The surface that the binder covers on the target, a Dabb family protein from an Actinomycetes bacterium, is mostly helical. Small residues, many of them alanine, leave shallow ground between a few acidic and polar side chains, and a loop and a strand add to the edge. The binder is a minibinder of 85 residues that lays a sheet and one of its loops across this surface. All structures and outcomes here come from computer prediction; no assay has measured any of them.

Target sequence: MIRHCVTLTFSPDATTEQLAAVEAGLATLPGAIDTIRAYSYGLDLGLAEGNASFVVVGDFASVADYQNYRDHPAHQEIVTTTIRPILVGRSAVQYEY

Starting design: RKISKEEMEKAAKEAGGEVEVKVKEVQTQIPGFTAFFFKFKFKKPVDKEKFKKKLKEKLEELKVKLVGLAASPDKKTFYGWAIQN

Here is the predicted structure of the unmutated complex.
């Protein structure tokens, strides 16, 4: 199993509509991309200074399945239309478990 | 007023014509918004930009904002996302 973990930091100027658009897009990916084995995401709770704004976690059977997800048209559309316009920071790791 | 899944399916089908449509209401953590997912399956390839324009117009009649529309490489499967405030 490959687990992809990404944290996103959004602009403080991001609107609730922009955040809703991000979440709505990500919520559709399990239905659009059949190589996703598990998928979760959520807003940071604000419990510590320096936290990112949002997290996405995805599980894949292989590196190839992760790469299929990364390059999938549905994923690319969400990144381009909802995430990139408000993104100010990103940190990511993929690990085997 | 919240648009029902049935109303969304009707609007999406009208925009696509001869298409198989599945609509799903999507849970969001952002208060005040309802989100929708669309999966479209056409028998023949469809021009993405023409379809996107029709879909956007139909959803705007319902005061629903089309957020994105992605096409499979063969232009026969489409994935759409929309929100309503």

In the starting design, the binder's loop residues Ile30 and Phe33 lie over target residues Thr16, Glu17, Leu19, Ala20 and Leu43. The backbone of binder Gln29 hydrogen-bonds to target Glu23, and Thr28 rests against the same glutamate. On the strands, Val26, Ala35, Phe37 and Val67 meet target Ala27, Ala24, Thr28 and Ala21 in turn, while Lys65 forms a salt bridge with Glu17. Farther along, Leu69, Ala70, Tyr79 and Trp81 cover the ground around target Gly25, Ala32, Pro73, Ala74, Glu77 and Ile78. This is the first working design.

## Trial 1: Leu69Phe

As a result of Leu69Phe, affinity is predicted to decrease, and the working design stays as it was. Leu69 sits on the binder's third strand, where its backbone hydrogen-bonds to target Glu77. With phenylalanine there, the model no longer settles on a trustworthy placement, so no new contacts can be read. The larger, flat aromatic side chain may simply be too bulky for this spot.

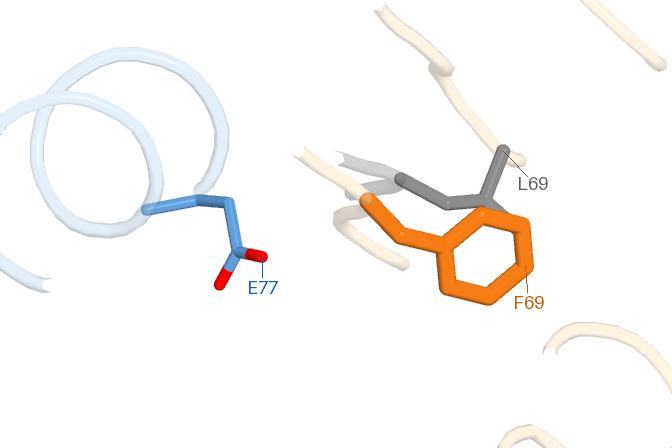
Leu69Phe on the binder, with the old side chain in gray, the new one in orange and target Glu77 in blue. The close-ups each come from a single predicted structure, whose polar contacts are dashed; some don't hold up in repeat predictions, and the text doesn't count them.

## Trial 2: Thr28Lys and Ala70Arg

Engineered into the working design, the Thr28Lys and Ala70Arg edits are predicted to loosen binding to the target by a wide margin, and neither is kept. Binder Thr28, in the loop, rests against target Glu23; binder Ala70, on strand 3, lies close to target Pro73, Ala74 and Glu77. The model cannot place the edited binder reliably. Both edits put a long, charged side chain where a small one sat, and crowding is a plausible cause, though the trial cannot say which edit does the harm.

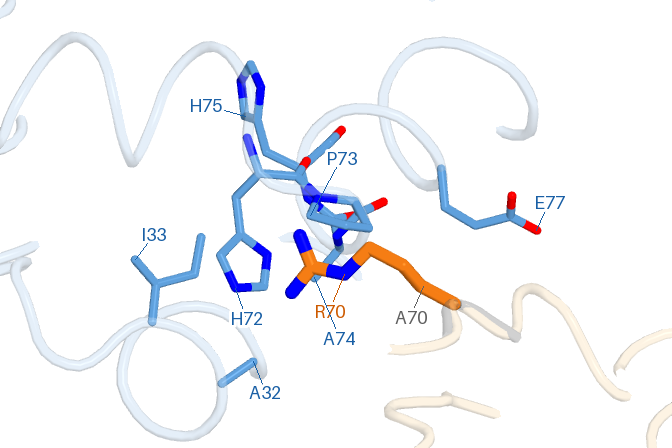
Ala70Arg laid onto the earlier design's pose, with target residues Ala32, Ile33, His72, Pro73, Ala74, His75 and Glu77.

## Trial 3: Gln27Asp

In terms of binding the target, Gln27Asp presumably makes the binder on par with the working design, which is left unchanged. Residue 27 lies in the binder's loop and only grazes target Glu23, with glutamine or with aspartate. A second negative charge near a glutamate might be expected to repel it, but the contact is probably too loose for the charge to count.

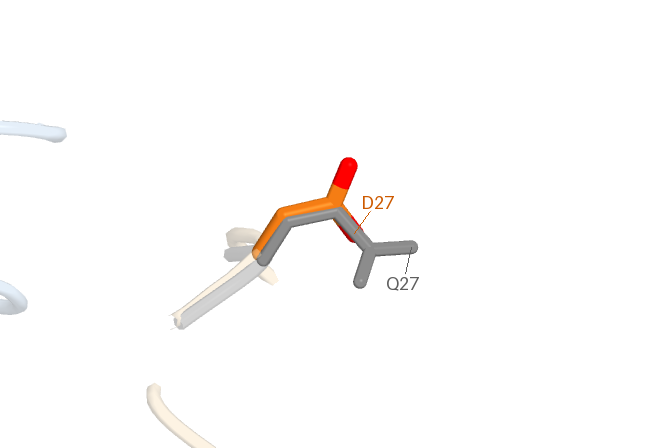
Gln27Asp in the binder's loop, with no target residue close enough to be drawn.

## Trial 4: Lys39Glu

Lys39Glu is predicted to be unfavorable for binding, so lysine stays in the working design. Lys39, on the binder's second strand, brushes target Gly31; Glu39 makes no lasting contact with the target. Elsewhere, binder Ile30 loses its hold on target Leu43. The edit reverses a charge at the edge of the interface, which may matter, but these small changes in contact do not really explain the drop.

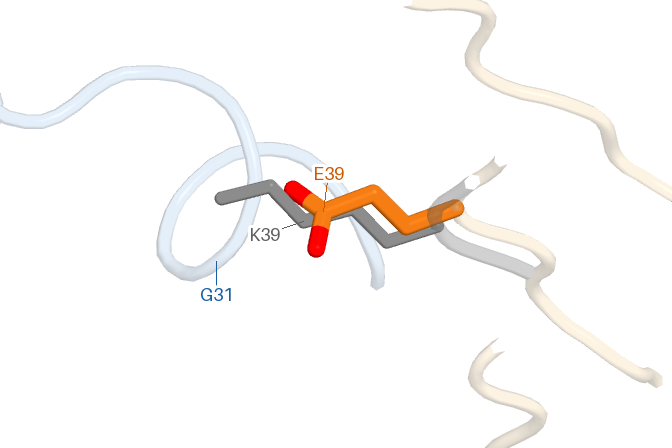
Lys39Glu on the binder's second strand, with target Gly31.

## Trial 5: Leu69Tyr and Trp81Tyr

The likely effect of Leu69Tyr and Trp81Tyr together is that binding gets much weaker, and the working design stands. Leu69 offers its backbone hydrogen bond to target Glu77, while Trp81, on the binder's fourth strand, spreads over target Gly25, Thr28, Glu77 and Ile78. With both tyrosines in place, the model gives no dependable pose. Tyrosine is smaller than tryptophan and may cover less of that ground, but the share owed to each edit remains unknown.

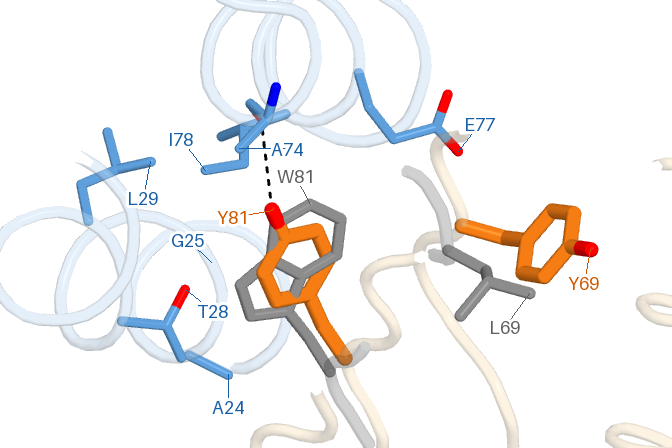
Trp81Tyr and Leu69Tyr, with target residues Ala24, Gly25, Thr28, Leu29, Ala74, Glu77 and Ile78.

## Trial 6: Val26Thr and Phe37Tyr

As a result of Val26Thr and Phe37Tyr, affinity is predicted to decrease, and both edits are dropped. On the binder's first strand, Val26 rests against target Ala27, and Thr26 loses that contact. On the second strand, Tyr37 touches more than Phe37 did, adding target Ala24 and Ala27 to Thr28. The side chain of binder Gln29 also gains a hydrogen bond to the backbone of target Leu43. A more polar residue facing an alanine could be part of the cost, but the contacts gained point the other way, and the two edits cannot be separated.

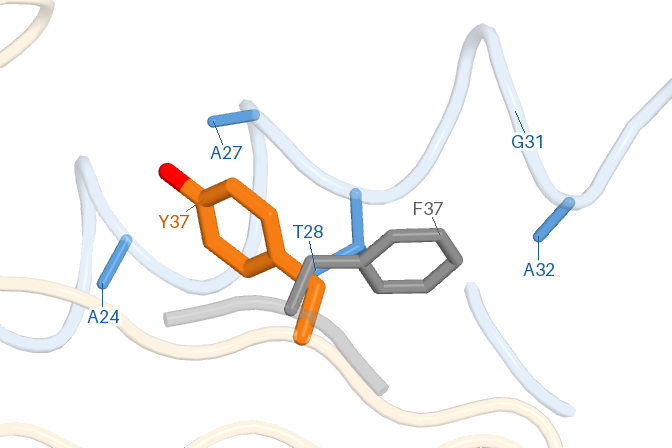
Phe37Tyr on the binder's second strand, with target residues Ala24, Ala27, Thr28, Gly31 and Ala32.

## Trial 7: Tyr79Trp

Engineered into the working design, the Tyr79Trp edit is predicted to tighten binding to the target, and it is carried forward. Tyr79, on the binder's fourth strand, lies against target Ala32 alone. Trp79 keeps that contact and extends to target His72 and Ala74, while binder Ile30 lets go of target Leu43. The larger aromatic surface probably accounts for the gain, since it covers more of a shallow, partly nonpolar patch.

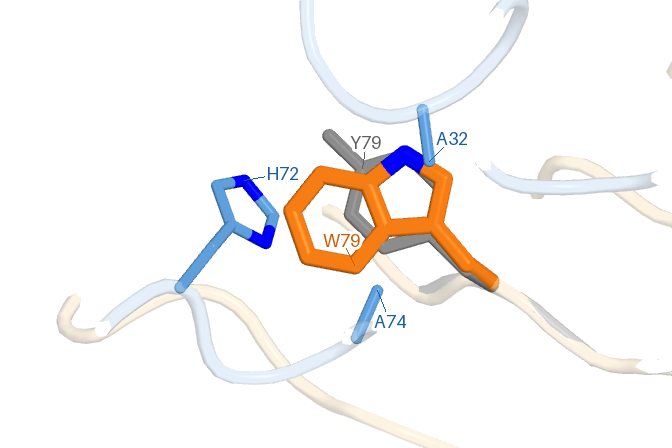
Tyr79Trp on the binder's fourth strand, with target residues Ala32, His72 and Ala74.

## Trial 8: Leu69Ala

In terms of binding the target, Leu69Ala presumably makes the binder inferior to the working design, which keeps its leucine. In the current design, Leu69 only skims target Glu77. Ala69 actually makes a backbone hydrogen bond to that glutamate, so the listed contacts do not explain the loss. The missing nonpolar bulk of leucine is one possible reason.

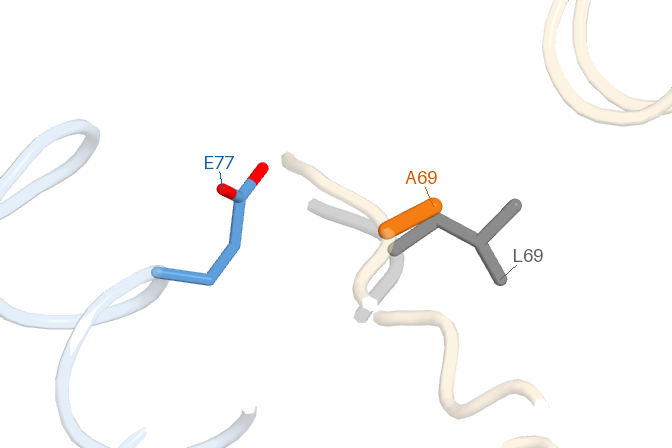
Leu69Ala on the binder's third strand, with target Glu77.

## Trial 9: Ile30Leu

Ile30Leu is predicted to be strongly unfavorable for binding, and isoleucine remains. Ile30, in the binder's loop, nestles against target Thr16, Leu19 and Ala20. Leu30 keeps the last two, loses Thr16 and gains a backbone hydrogen bond to target Glu23, while neighboring Thr28 on the binder loses its contact with that glutamate. The two side chains are equal in size and equally nonpolar, so their different branching may have shifted the loop, though so large a drop is more than the contacts account for.

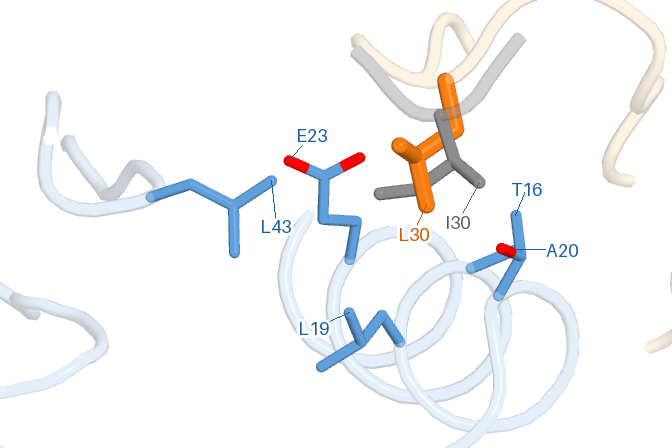
Ile30Leu in the binder's loop, with target residues Thr16, Leu19, Ala20, Glu23 and Leu43.

## Trial 10: Phe37Asn

The likely effect of Phe37Asn is that binding gets much stronger, and asparagine enters the working design. Phe37 lies against target Thr28 and Gly31. Asn37 gives up Gly31, but its side chain hydrogen-bonds to the backbone of target Ala24 and Thr28 and also touches Ala27 and Thr28. Binder Ala70 loses target Pro73 along the way. A compact polar side chain can satisfy polar backbone groups that a phenylalanine ring cannot, which probably underlies the gain.

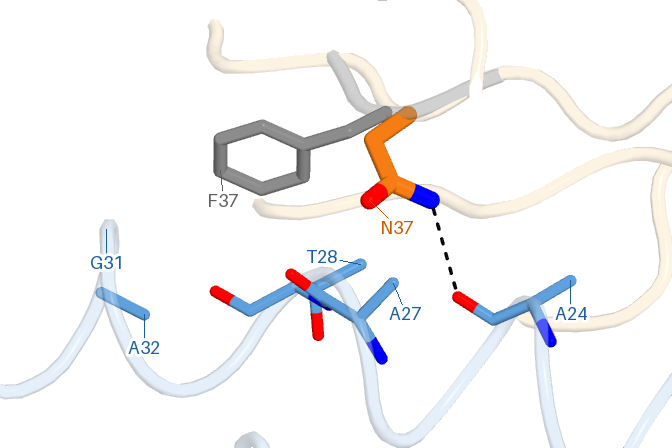
Phe37Asn on the binder's second strand, with target residues Ala24, Ala27, Thr28, Gly31 and Ala32.

## Trial 11: Met8Ile and Gln29Ser

As a result of Met8Ile and Gln29Ser, affinity is predicted to increase, and both edits are carried forward. Residue 8, on the binder's first helix, has no lasting contact with the target before or after. Gln29, in the loop, touches target Glu23 and Leu43, with a backbone hydrogen bond to the first and a side-chain hydrogen bond to the backbone of the second. Ser29 gives up Leu43, keeps the backbone bond to Glu23 and adds one from its side chain. That short polar side chain may suit the glutamate, but Met8Ile could contribute too.

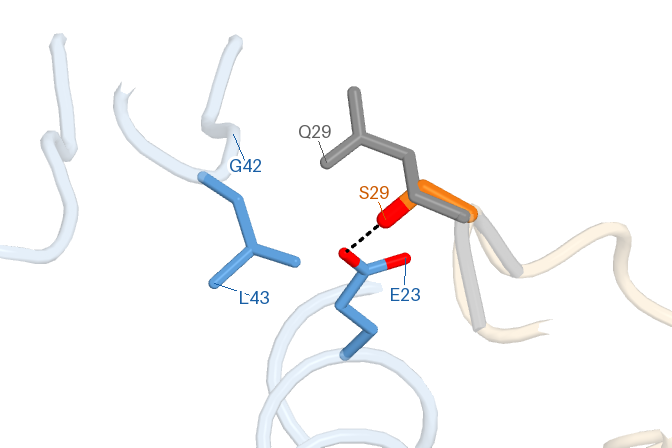
Gln29Ser in the binder's loop, with target residues Glu23, Gly42 and Leu43.

## Trial 12: Gly68Asn

Engineered into the working design, the Gly68Asn edit is predicted to preserve binding to the target, and glycine is retained. Gly68, on the binder's third strand, makes no lasting contact. Asn68 reaches target Thr81, touching it and hydrogen-bonding to it, and binder Trp81 gains a hydrogen bond to target Thr82. These additions bring no predicted gain, perhaps because polar groups at an exposed edge can bond to water instead.

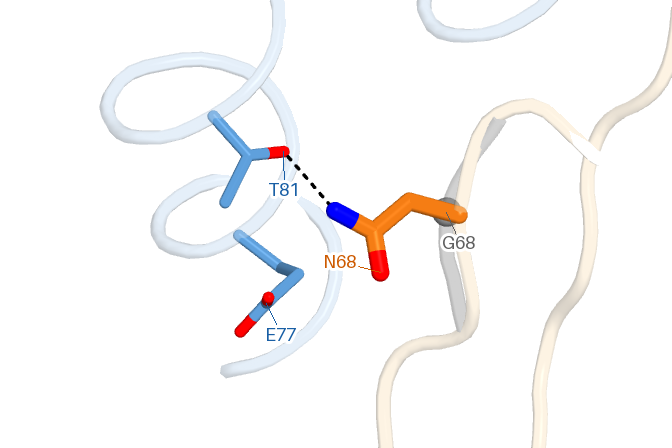
Gly68Asn on the binder's third strand, with target residues Glu77 and Thr81.

## Trial 13: Phe33Trp

In terms of binding the target, Phe33Trp presumably makes the binder on par with the working design, and phenylalanine stays. Phe33, in the binder's loop, covers target Thr16, Glu17 and Ala20. Trp33 covers the same three and adds a hydrogen bond to Thr16, while binder Ile83 picks up target Ala21. Both side chains are broad and aromatic, which may be why one can stand in for the other.

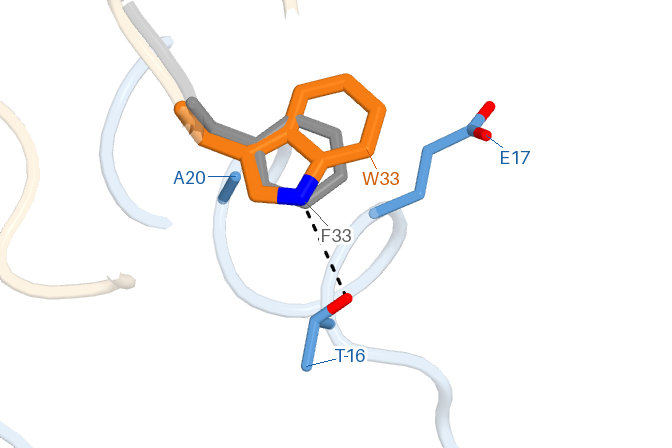
Phe33Trp in the binder's loop, with target residues Thr16, Glu17 and Ala20.

## Trial 14: Ile30Leu and Phe33Trp

Ile30Leu and Phe33Trp together are predicted to be neutral for binding, and the working design does not change. Here Leu30 keeps all of isoleucine's contacts, target Thr16, Leu19 and Ala20, and adds Leu43. Trp33 again covers Thr16, Glu17 and Ala20 with a hydrogen bond to Thr16, and binder Ile83 again reaches Ala21. Leucine at 30 cost a great deal in Trial 9, in an earlier design and without Trp33. Its retained contact with Thr16 may be part of the difference.

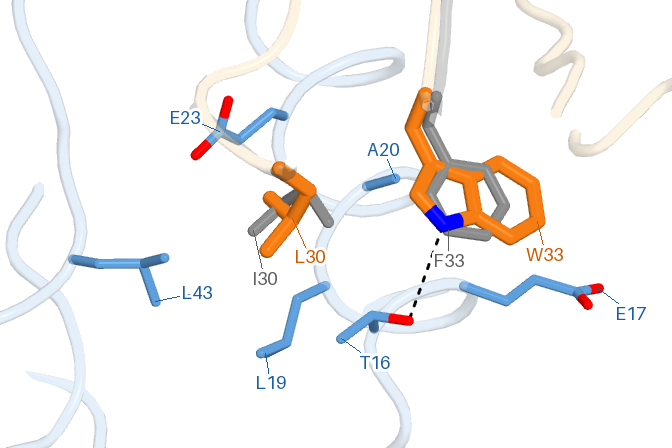
Ile30Leu and Phe33Trp, with target residues Thr16, Glu17, Leu19, Ala20, Glu23 and Leu43.

## Trial 15: Val67Ile

The likely effect of Val67Ile is that binding gets neither stronger nor weaker, and valine is kept. Residue 67, on the binder's third strand, rests against target Ala21 with either side chain. Both are nonpolar and branched, and the slightly larger isoleucine finds no additional partner, which fits the level result.

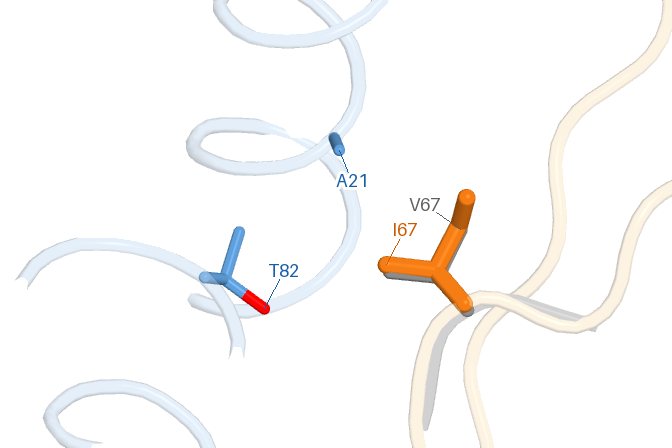
Val67Ile on the binder's third strand, with target residues Ala21 and Thr82.

## Trial 16: Phe33Leu and Ala71Glu

As a result of Phe33Leu and Ala71Glu, affinity is predicted to decrease, and neither edit is adopted. Leu33 still meets target Thr16 and Glu17 but loses Ala20. Residue 71, on the binder's third strand, skims target Pro73 before and after. Around them, binder Ala35 loses target Ala24, and Ile83 trades Glu17 for Ala21; Thr28 gains Ala20, and Trp81 gains a hydrogen bond to Thr82. The missing aromatic ring at 33 is a likely cause, though the added charge at 71 cannot be ruled out.

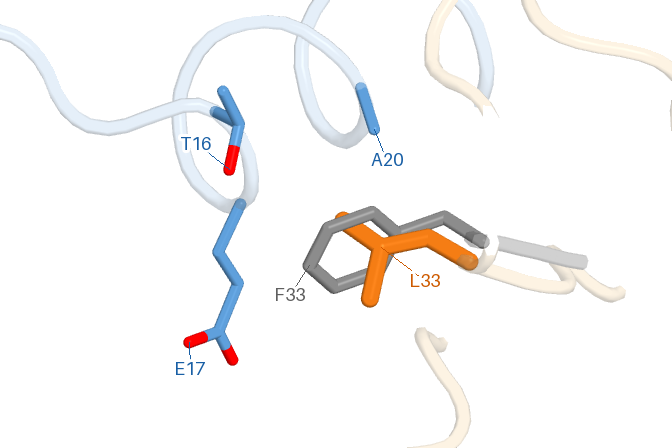
Phe33Leu in the binder's loop, with target residues Thr16, Glu17 and Ala20.

## Trial 17: Val26His and Leu69Val

Engineered into the working design, the Val26His and Leu69Val edits are predicted to preserve binding to the target, and the design is left alone. His26 touches target Ala27 more lightly than Val26 did, and Val69 skims target Glu77 just as Leu69 does. Binder Asn37 no longer bonds to the backbone of target Thr28 but hydrogen-bonds to its side chain instead, and loses its packing there. Trp81 also leaves Thr28, while Trp79 gains it and Ile83 gains Ala21. Losses and gains may roughly cancel.

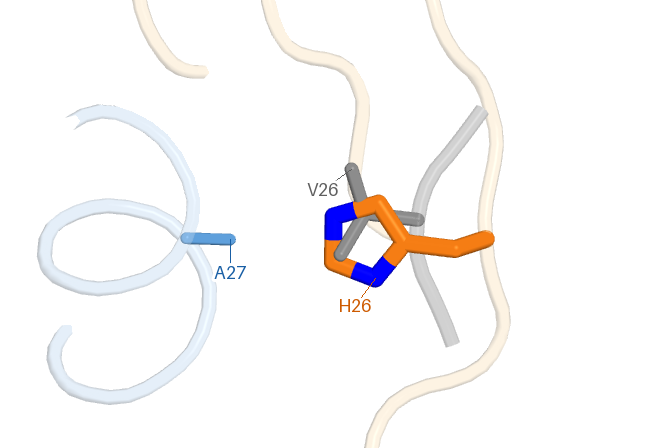
Val26His on the binder's first strand, with target Ala27.

## Trial 18: Leu69His and Gly80Leu

In terms of binding the target, Leu69His and Gly80Leu presumably make the binder inferior to the working design, which is kept. His69 grazes target Glu77 much as Leu69 does, and Leu80, on the binder's fourth strand, loses glycine's faint touch on target Thr28. Nearby, binder Lys48 loses its salt bridge with Glu77, and Ala70 moves from Glu77 to Pro73, while Trp81 gains Ala74. The lost pairing of opposite charges may explain part of the drop; which edit causes it is unclear.

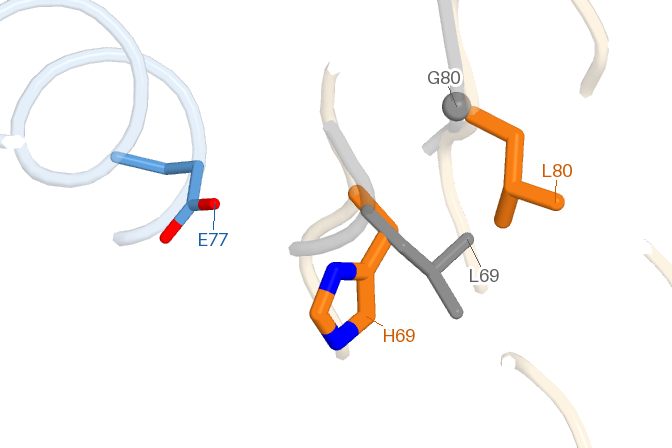
Leu69His and Gly80Leu, with target Glu77.

## Trial 19: Phe33Tyr

Phe33Tyr is predicted to be neutral for binding, and the working design keeps phenylalanine. Tyr33 lies over the same target residues, Thr16, Glu17 and Ala20. The aromatic ring is still there, and the added hydroxyl group makes no new contact, which fits the unchanged outcome.

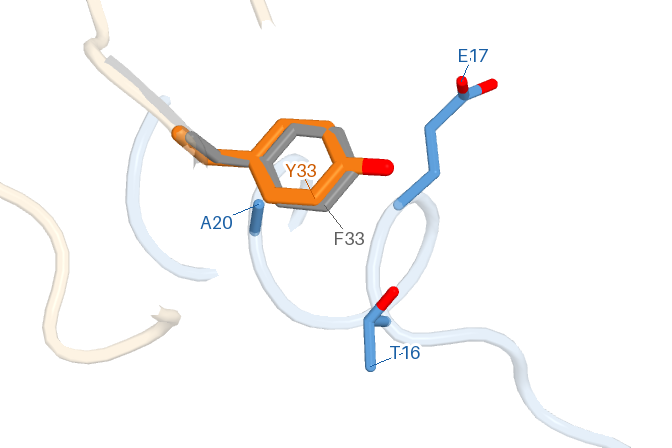
Phe33Tyr in the binder's loop, with target residues Thr16, Glu17 and Ala20.

## The final design

The best design overall is the one reached in Trial 11. It differs from the start by Met8Ile, Gln29Ser, Phe37Asn and Tyr79Trp, and its binding is predicted to be far stronger.

Final design: RKISKEEIEKAAKEAGGEVEVKVKEVQTSIPGFTAFNFKFKFKKPVDKEKFKKKLKEKLEELKVKLVGLAASPDKKTFWGWAIQN

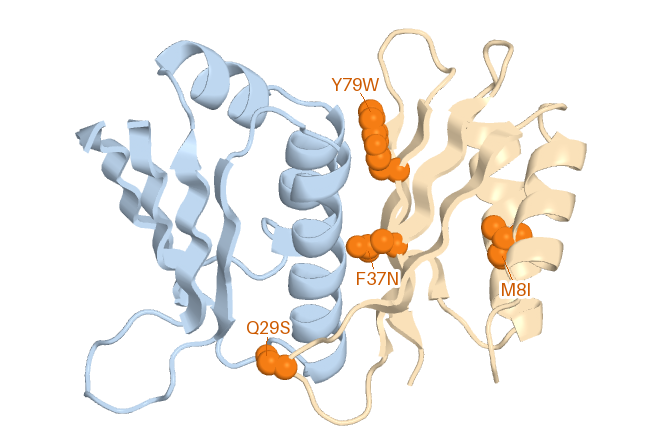
The whole final complex, with the target in pale blue, the binder in pale orange and the side chains that differ from the start as orange spheres.

## What this target wants from a binder

The predictions favor a binder that covers the alanine-rich helical surface with nonpolar and aromatic side chains and places small polar groups where the target offers hydrogen-bonding partners. The clearest single gains are asparagine at 37, which bonds to the backbone of target Ala24 and Thr28, and tryptophan at 79, which spans Ala32, His72 and Ala74. Serine at 29 suits Glu23 in the model, though its benefit was seen only alongside Met8Ile.

Position 33 favors an aromatic residue: phenylalanine, tryptophan and tyrosine come out level, while leucine fell short in a pair. Position 30 wants a nonpolar side chain over Thr16, Leu19 and Ala20; isoleucine is the safer choice, since leucine's result depends on its surroundings. Valine or isoleucine serves at 67. Leucine is favored at 69, where phenylalanine and alanine each lost ground alone and valine was tolerated in a pair. Tryptophan at 81 and alanine at 70 look worth keeping, though their replacements were tried only in pairs. Lys65 and Lys48 pair with target Glu17 and Glu77 and were never edited themselves.

The predictions advise against glutamate at 39 and, with less certainty, against long charged side chains at 28 and 70. They also suggest that extra contacts alone are a poor guide: Gly68Asn added several without a predicted gain.